Reading a nanobody interface with a Devosia DUF1801 protein

The target is a DUF1801 domain-containing protein from Devosia sp.: MLNSSARNERFHSDEVAQNYAAWPDEIRHGALELRRLIFAVCGATEGAGKLVETLKWNVPAYLTEKPKSGTTLRVEAQPGAGTYGLFVPCQTSLIEQCRDLYADIFRYEKNRGLIFAPNETLPEPELRHFIAMALTYHLKSRAKQATVV

The starting binder is a 124-residue nanobody: QVQLVESGGGLVQPGGSLRLSCAASGFTLTKYRLGWFRQDPGKEREFVAALIPYLGITAYADSVKGRFTISRDNAKNTLYLQMNNPKPEDTAVYYCARKRPYAYDWPPESFAYWGQGTQVTVSS

Predicted starting complex, target first:
Amino acid sequence: MLNSSARNERFHSDEVAQNYAAWPDEIRHGALELRRLIFAVCGATEGAGKLVETLKWNVPAYLTEKPKSGTTLRVEAQPGAGTYGLFVPCQTSLIEQCRDLYADIFRYEKNRGLIFAPNETLPEPELRHFIAMALTYHLKSRAKQATVV
Amino acid sequence: QVQLVESGGGLVQPGGSLRLSCAASGFTLTKYRLGWFRQDPGKEREFVAALIPYLGITAYADSVKGRFTISRDNAKNTLYLQMNNPKPEDTAVYYCARKRPYAYDWPPESFAYWGQGTQVTVSS
């Protein structure tokens, strides 16, 4: 049951809602928390473009428009492994920067993502900062504008 | 080698103040989540205060909020706990600790490196 009342932001499309709905409950709960954070950080980040929620490679994806201030964020589940995560294009420097700032606070997948286990409290302050960095990735002064905490 | 060494404990009167220190070696404290815990004999360690390093965000147990302050000195690689207006209930061994990799909550199980502890006794 996908009900927007628990997360405050309506889904922009039925296809995205169905993606979250298909995930096991414990994974879906954490993934929806990532979604909530993406919208919250975008609204609080000076210079970030308007958030567009869609599908990329059949997973929920979050882009910025007017301006295209950031790179694409994706929320993806790995139900067989019992994990979910927040992903960025592997060509960006975002995961490298995150490792330098936060060391082993996050689990990393190569240069493309942050991995979380279900039923763990998310490291929200560090995660908000990472999201802000992604949403402002293409701004010339993004390092000065990426900090939202 | 990672080490944490607490100091500054002792006897303090109610309403007084005491500052605990935690000298870190073998790592740069600004890159890790750090915390203070306390423990009565025979009981589990109890969360007191936490510091999120890069962002400088602090959190406190309700029982000490407004009375205790966590802080750090990056040049000395040292974490502090300023204990103002202590109460007899604050009597305990105090520990500083560094978070375990990939653990996100604040229970003692989320911490991998601990100091030896320093005794604080608040006279009745």
């Amino acid at each position: 049951m996908l009900n927007s009342s628990a997360r405050n932001e309506r889904f922009h499309s039925d296809e995205v809602a169905q993606n979250y709905a298909a995930w096991p409950d414990e994974i879906r709960h954490g993934a929806l928390e990532l979604r909530r954070l993406i919208f919250a950080v975008c609204g609080a980040t000076e210079g970030a473009g308007k958030l567009v929620e869609t599908l990329k490679w059949n997973v929920p994806a979050y882009l910025t428009e007017k301006p295209k201030s950031g790179t694409t964020l994706r929320v993806e589940a790995q139900p067989g492994a019992g994990t979910y995560g927040l992903f960025v294009p592997c060509q960006t420097s975002l995961i490298e920067q995150c490792r330098d700032l936060y060391a082993d606070i996050f689990r990393y997948e190569k240069n493309r993502g942050l991995i979380f286990a279900p039923n763990e409290t998310l490291p929200e302050p560090e995660l908000r900062h990472f999201i802000a960095m992604a949403l402002t990735y293409h701004l010339k002064s993004r390092a000065k504008q990426a900090t939202v905490v | 080698q990672v080490q944490l060494v607490e100091s500054g404990g002792g006897l303090v009167q109610p309403g007084g103040s005491l500052r605990l220190s935690c000298a870190a070696s073998g790592f740069t404290l600004t890159k890790y989540r750090l915390g203070w815990f306390r423990q009565d004999p025979g009981k589990e360690r109890e969360f007191v205060a936490a510091l999120i390093p890069y962002l400088g965000i602090t959190a406190y147990a309700d029982s000490v909020k407004g009375r205790f302050t966590i802080s750090r000195d990056n040049a000395k690689n040292t974490l502090y706990l300023q204990m103002n207006n202590p109460k007899p209930e604050d009597t305990a061994v105090y520990y500083c600790a560094r978070k375990r990799p990939y653990a996100y909550d604040w229970p003692p199980e989320s911490f991998a490196y601990w100091g030896q502890g320093t005794q604080v006794t608040v006279s009745s």

Numbering runs sequentially along each chain, not by an antibody scheme. The site includes a target stretch from Asp100 to Arg107, a loop carrying Glu120, Thr121 and Pro123, and helical residues Pro125, Glu126 and His129. All structures and binding changes here are computed, not measured in the lab. Substitutions are always in the binder, and the starting design is the first lead.

Q: Binder Pro107, in CDR3, has no steady target contact. Is P107G likely to make the binder stickier?

A: No, predicted binding is about the same, and the lead stays. Glycine makes no steady contact either, so this proline's rigidity seems dispensable.

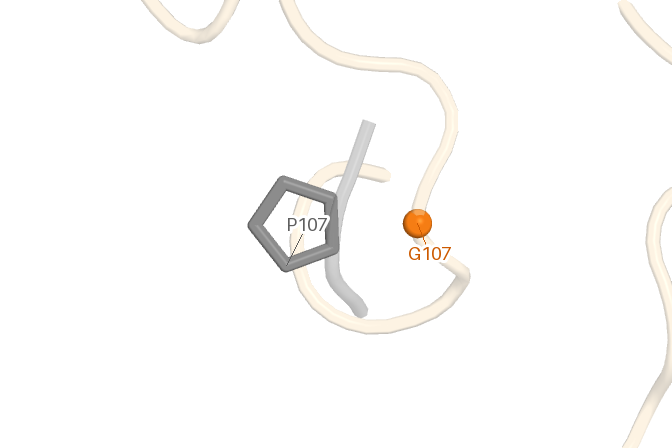
P107G, with no target residue close enough to draw; close-ups show old side chains in gray, new ones in orange and target residues in blue. Dashes in these pictures mark polar contacts in a single prediction; the text counts only contacts that most of the models share.

Q: Binder Arg33 (CDR1) touches target Pro123 and forms a salt bridge with Glu126. Ile57 (CDR2) grazes target Pro125. Tyr104 (CDR3) hydrogen-bonds to the target's Ile105 backbone and packs against Ile105, Glu120, Thr121 and Pro123. What do R33I, I57W and Y104W together do to affinity?

A: Predicted affinity decreases, and the variant cannot be placed reliably. Losing the charge pair or adding two bulky rings could each be responsible.

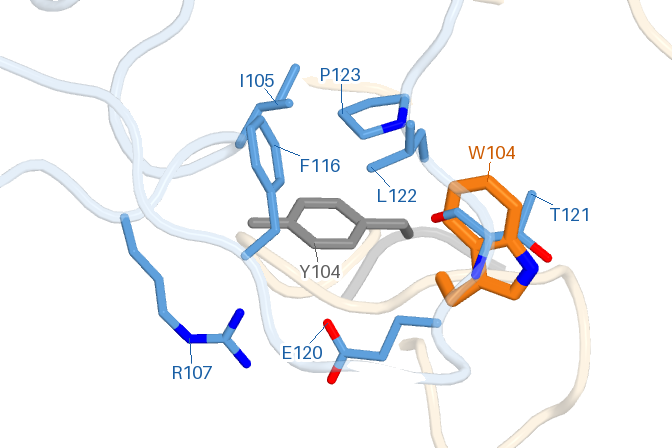
Y104W, overlaid on the lead's pose, near target Ile105, Glu120, Thr121 and Pro123.

Q: Binder Tyr32 (CDR1) brushes target Asp104, and Leu55 (CDR2) rests on target Pro125. Binder Tyr102 (CDR3) shares a backbone hydrogen bond with target Asp104 and packs against Asp104, Phe106 and Arg107. Which binds more strongly, the current lead or a variant with Y32I, L55I and Y102D?

A: The lead, by prediction. The variant's pose is uncertain. An aspartate beside target Asp104 may be repelled, but the three effects cannot be separated.

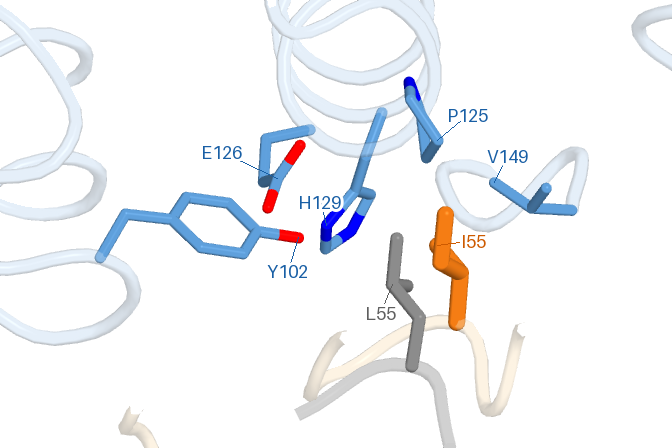
L55I, overlaid on the lead's pose, near target Pro125, Glu126 and His129.

Q: Binder Pro101, in CDR3, lies against target Asp104. Would P101E make the binder stickier?

A: No, it is likely less sticky, and no dependable pose emerges. Glutamate brings like charges together and gives up a ring that may hold the loop in shape.

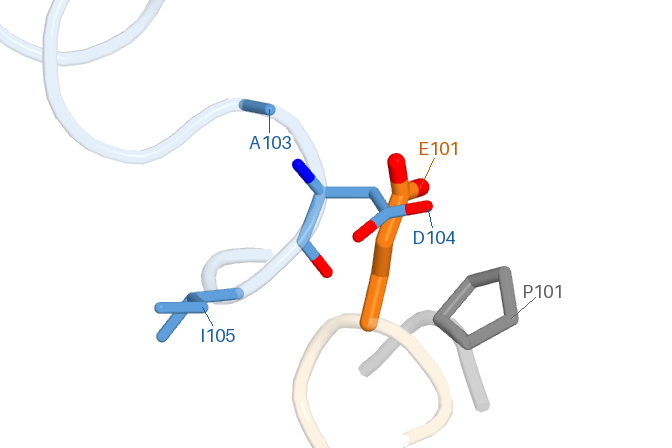
P101E, overlaid on the lead's pose, near target Ala103, Asp104 and Ile105.

Q: Binder Tyr54 (CDR2) packs against target Leu101 and His129, while Leu55 meets target Pro125 and Pro101 meets target Asp104. How do Y54K, L55F and P101A affect affinity?

A: Computed affinity falls, with the binding geometry unresolved. Losing either the tyrosine's flat surface or the proline's stiffness might matter, as might the bulkier phenylalanine.

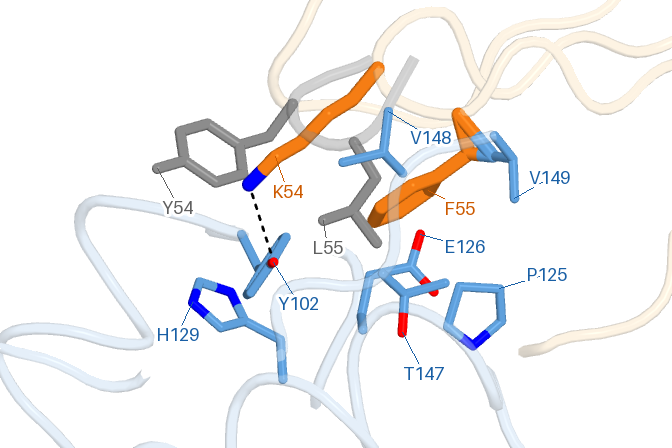
L55F and Y54K near target Tyr102, Pro125, Glu126 and His129.

Q: Binder Tyr102 lies along target Asp104, Phe106 and Arg107. How does Y102L alone rank against the current lead?

A: The lead is predicted to bind more strongly, and the variant finds no convincing position. Leucine could still make the backbone hydrogen bond, so the aromatic ring probably matters.

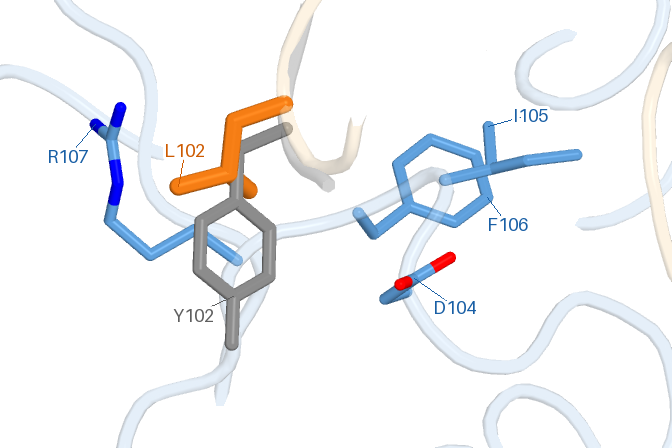
Y102L near target Asp104, Phe106 and Arg107.

Q: Binder Arg33 touches target Pro123 and pairs with Glu126. Is R33Y likely to add stickiness?

A: No, predicted binding weakens, and the model cannot settle on a pose. Tyrosine offers packing surface but no positive charge, which suggests the salt bridge is valuable.

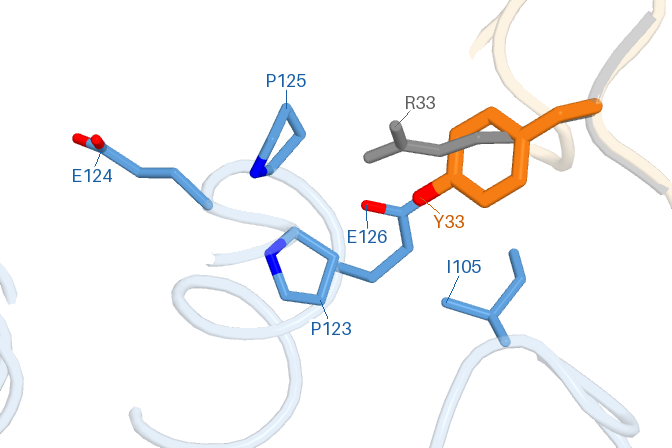
R33Y, overlaid on the lead's pose, near target Pro123 and Glu126.

Q: Binder Tyr32 and Tyr102 both reach target Asp104, and binder Asp105 (CDR3) touches and hydrogen-bonds to target Thr121. What is the effect of Y32H, Y102G and D105L?

A: Modelled affinity decreases, leaving no trustworthy contacts to inspect. Removing the ring at 102 fits the Y102L result, though leucine at 105 also forfeits a hydrogen-bonding side chain.

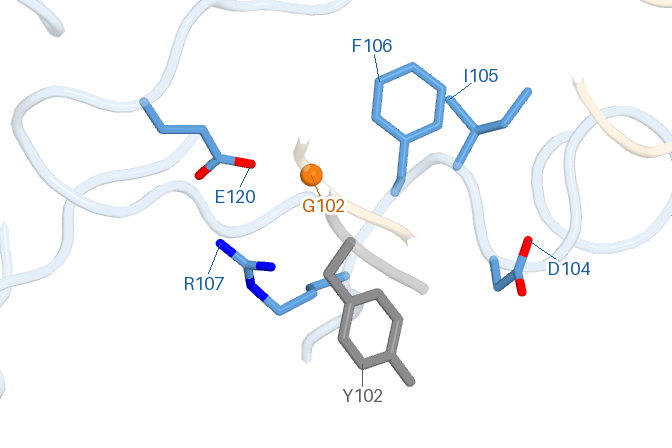
Y102G near target Asp104, Phe106 and Arg107.

Q: Binder Tyr104 spans target Ile105, Glu120, Thr121 and Pro123, hydrogen-bonding to the Ile105 backbone. Which binds more strongly, Y104T or the current lead?

A: The variant appears stronger in the prediction and becomes the lead. Threonine hydrogen-bonds to the target's Thr121 backbone instead and packs against Thr121 and Pro123, while binder Tyr54 loses touch with target Leu101. The new bond may suit a short polar side chain, but the contacts alone do not explain the gain.

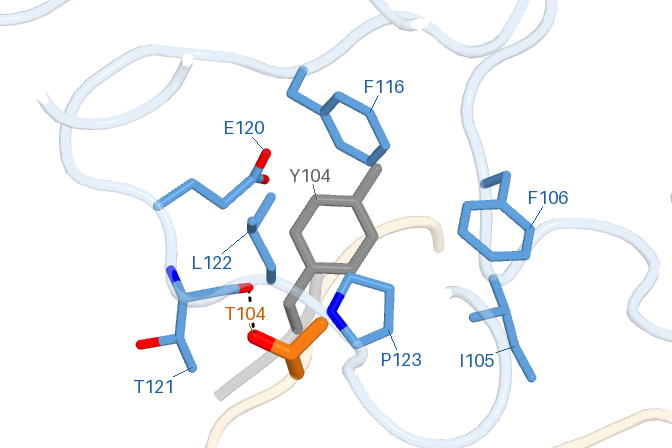
Y104T near target Ile105, Thr121 and Pro123.

Q: In this lead, binder Pro101 still sits against target Asp104. Does P101L make the binder stickier?

A: No, it is likely far less sticky, with no reliable placement. Leucine is uncharged, so repulsion cannot be the whole story at this position; loop shape or limited room seems more plausible.

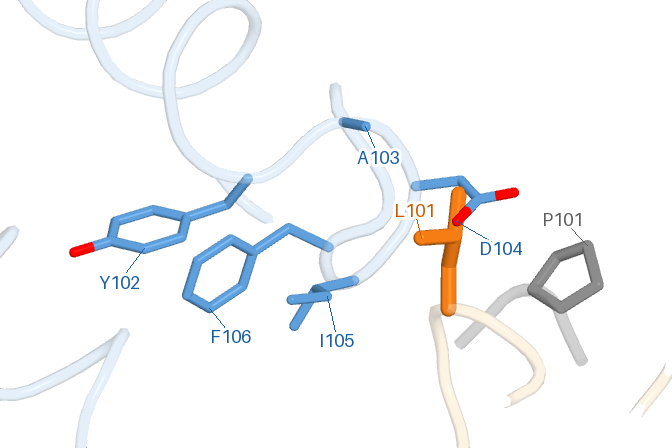
P101L, overlaid on the lead's pose, near target Ala103, Asp104 and Ile105.

Q: What happens to affinity when P101Y puts an aromatic ring at that same contact with target Asp104?

A: Predicted affinity drops sharply, and the pose is again uncertain. Tyrosine's hydroxyl could bond to an aspartate, but that apparently cannot replace proline's compact, constrained shape.

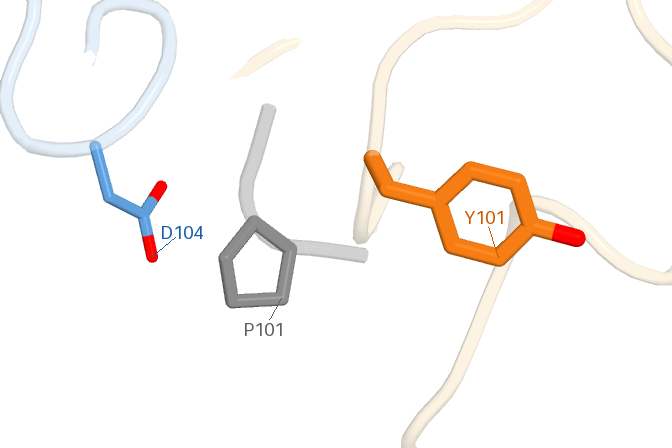
P101Y, overlaid on the lead's pose, beside target Asp104.

Q: Binder Pro53 (CDR2) packs against target Tyr102 and Ile105, Pro101 against target Asp104, and Thr104 against target Thr121 and Pro123. How do P53V, P101F and T104L together rank against the current lead?

A: The lead is far stronger by prediction, and the variant's orientation is unclear. Replacing Pro101 could suffice, but leucine at 104 also lacks threonine's hydrogen-bonding hydroxyl.

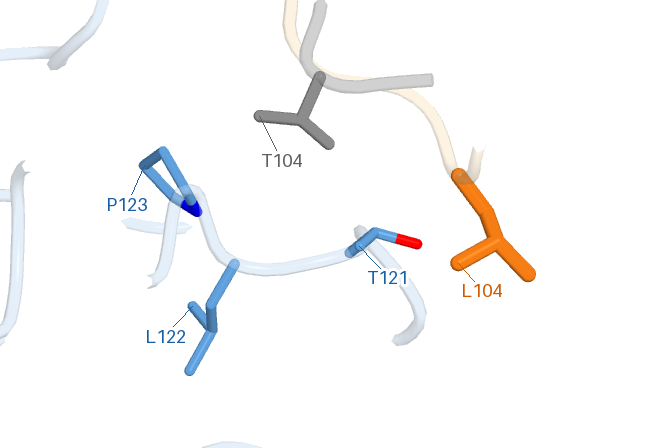
T104L, overlaid on the lead's pose, near target Thr121, Leu122 and Pro123.

Q: Binder Ile52, in CDR2, rests on target Pro125. Is I52F likely to make the binder stickier?

A: Yes, likely stickier, and it is carried forward. Phenylalanine keeps the Pro125 contact, and aromatic faces often pack well on proline. Three other binder residues gain contacts: Arg33 with target Ile105, Pro53 with target Glu126, and Tyr54 with target Leu101. The larger ring may seat the binder more snugly.

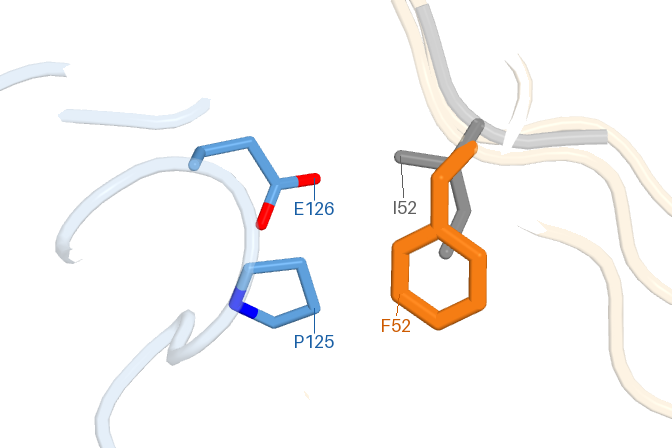
I52F near target Pro125 and Glu126.

Q: Binder Pro53 now touches target Tyr102, Ile105 and Glu126. What does P53S do to affinity?

A: There is no discernible predicted effect, so proline stays. Serine keeps the contact with target Tyr102 and hydrogen-bonds to Glu126, while binder Leu55 gains target Tyr102, Pro125 and Glu126. Binder positions 53 and 33 both lose target Ile105, so gains and losses may cancel.

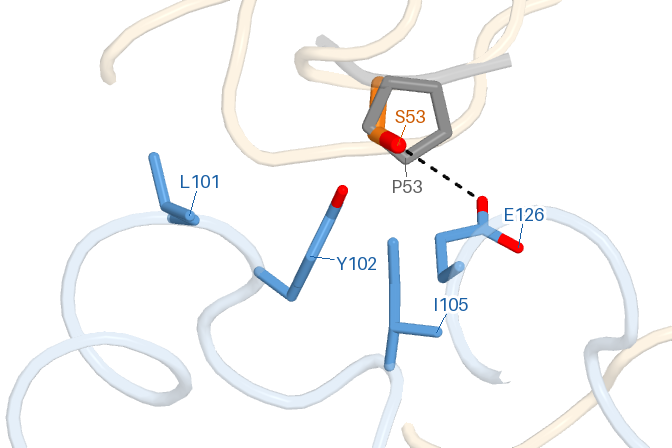
P53S near target Tyr102, Ile105 and Glu126.

Q: Binder Lys99 (CDR3) has no steady target contact, Tyr102 lies along target Asp104, Phe106 and Arg107, and Thr104 bonds to the target's Thr121 backbone. Which is stronger, the current lead or a variant with K99T, Y102F and T104Y?

A: The variant is predicted to be stronger and takes the lead. Thr99 makes no steady contact, and Phe102 keeps all of tyrosine's, suggesting the hydroxyl is dispensable. Restored Tyr104 regains its bond to the target's Ile105 backbone and its broader packing, while binder Arg33 loses target Ile105. No single substitution can take credit, especially since threonine beat tyrosine at 104 earlier.

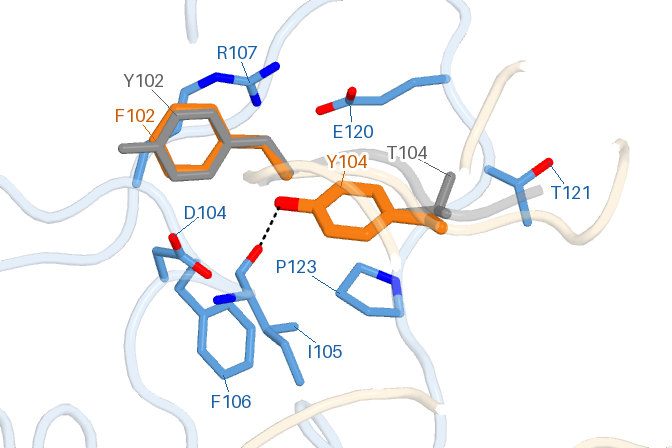
T104Y and Y102F near target Asp104, Ile105, Phe106, Arg107 and Thr121.

Q: Binder Lys31 (CDR1) forms a salt bridge with target Asp100, hydrogen-bonds to its backbone and packs against Asp100, Leu101 and Ala103. Would K31I make the binder stickier?

A: No, predicted binding is much weaker, with no credible pose. Isoleucine can form neither of those side-chain polar interactions, which probably anchor this edge.

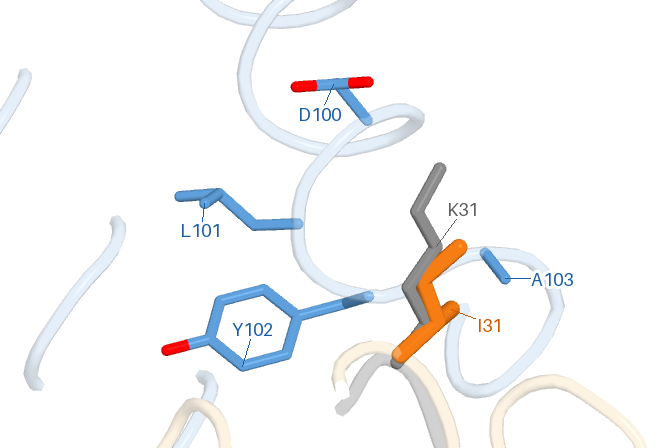
K31I, overlaid on the lead's pose, near target Asp100, Leu101 and Ala103.

Q: Binder Tyr104 again bonds to the target's Ile105 backbone and reaches Glu120, Thr121 and Pro123. How does Y104W alone affect affinity?

A: Computed affinity decreases greatly, and the variant cannot be positioned with confidence. Tryptophan may be too wide, and it lacks the hydroxyl that tyrosine and threonine share.

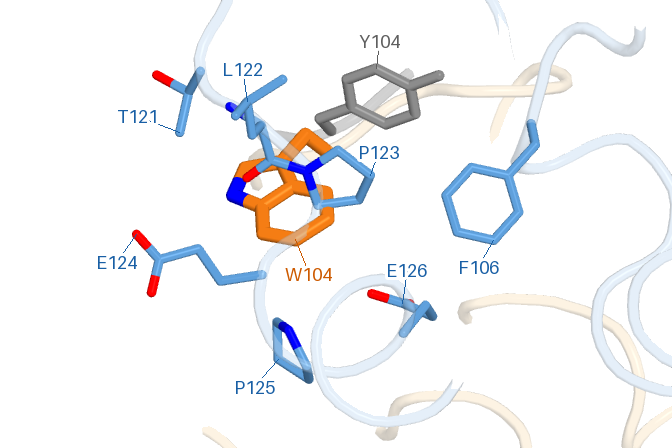
Y104W, overlaid on the lead's pose, near target Phe106, Thr121 and Pro123.

The best design overall differs from the start by I52F, K99T and Y102F: QVQLVESGGGLVQPGGSLRLSCAASGFTLTKYRLGWFRQDPGKEREFVAALFPYLGITAYADSVKGRFTISRDNAKNTLYLQMNNPKPEDTAVYYCARTRPFAYDWPPESFAYWGQGTQVTVSS

It is predicted to bind far better than the starting design, although its modelled interface is only moderately confident.

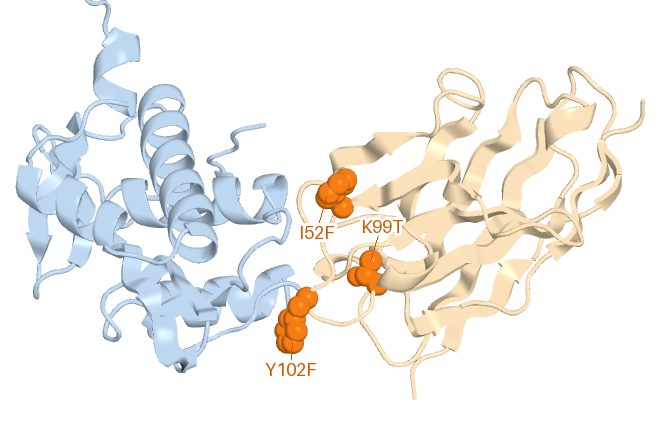
The final complex, with the target pale blue, the binder pale orange and side chains that differ from the start as orange spheres.

For this target, the predictions favor positive charges at binder positions 31 and 33, facing target Asp100 and Glu126. They favor phenylalanine at 52 against target Pro125, proline at 101 against target Asp104, and an aromatic ring at 102 along target Asp104, Phe106 and Arg107. Binder position 104 does best with a hydroxyl that can reach target backbone, with tyrosine and threonine each appearing in an improved design. Binder Tyr54 covers target Leu101, Tyr102 and His129, though it is never tested alone. There is latitude for serine at binder position 53 and glycine at 107. The predictions argue against uncharged residues at 31 or 33, any replacement of Pro101, a nonaromatic residue at 102, and tryptophan at 104.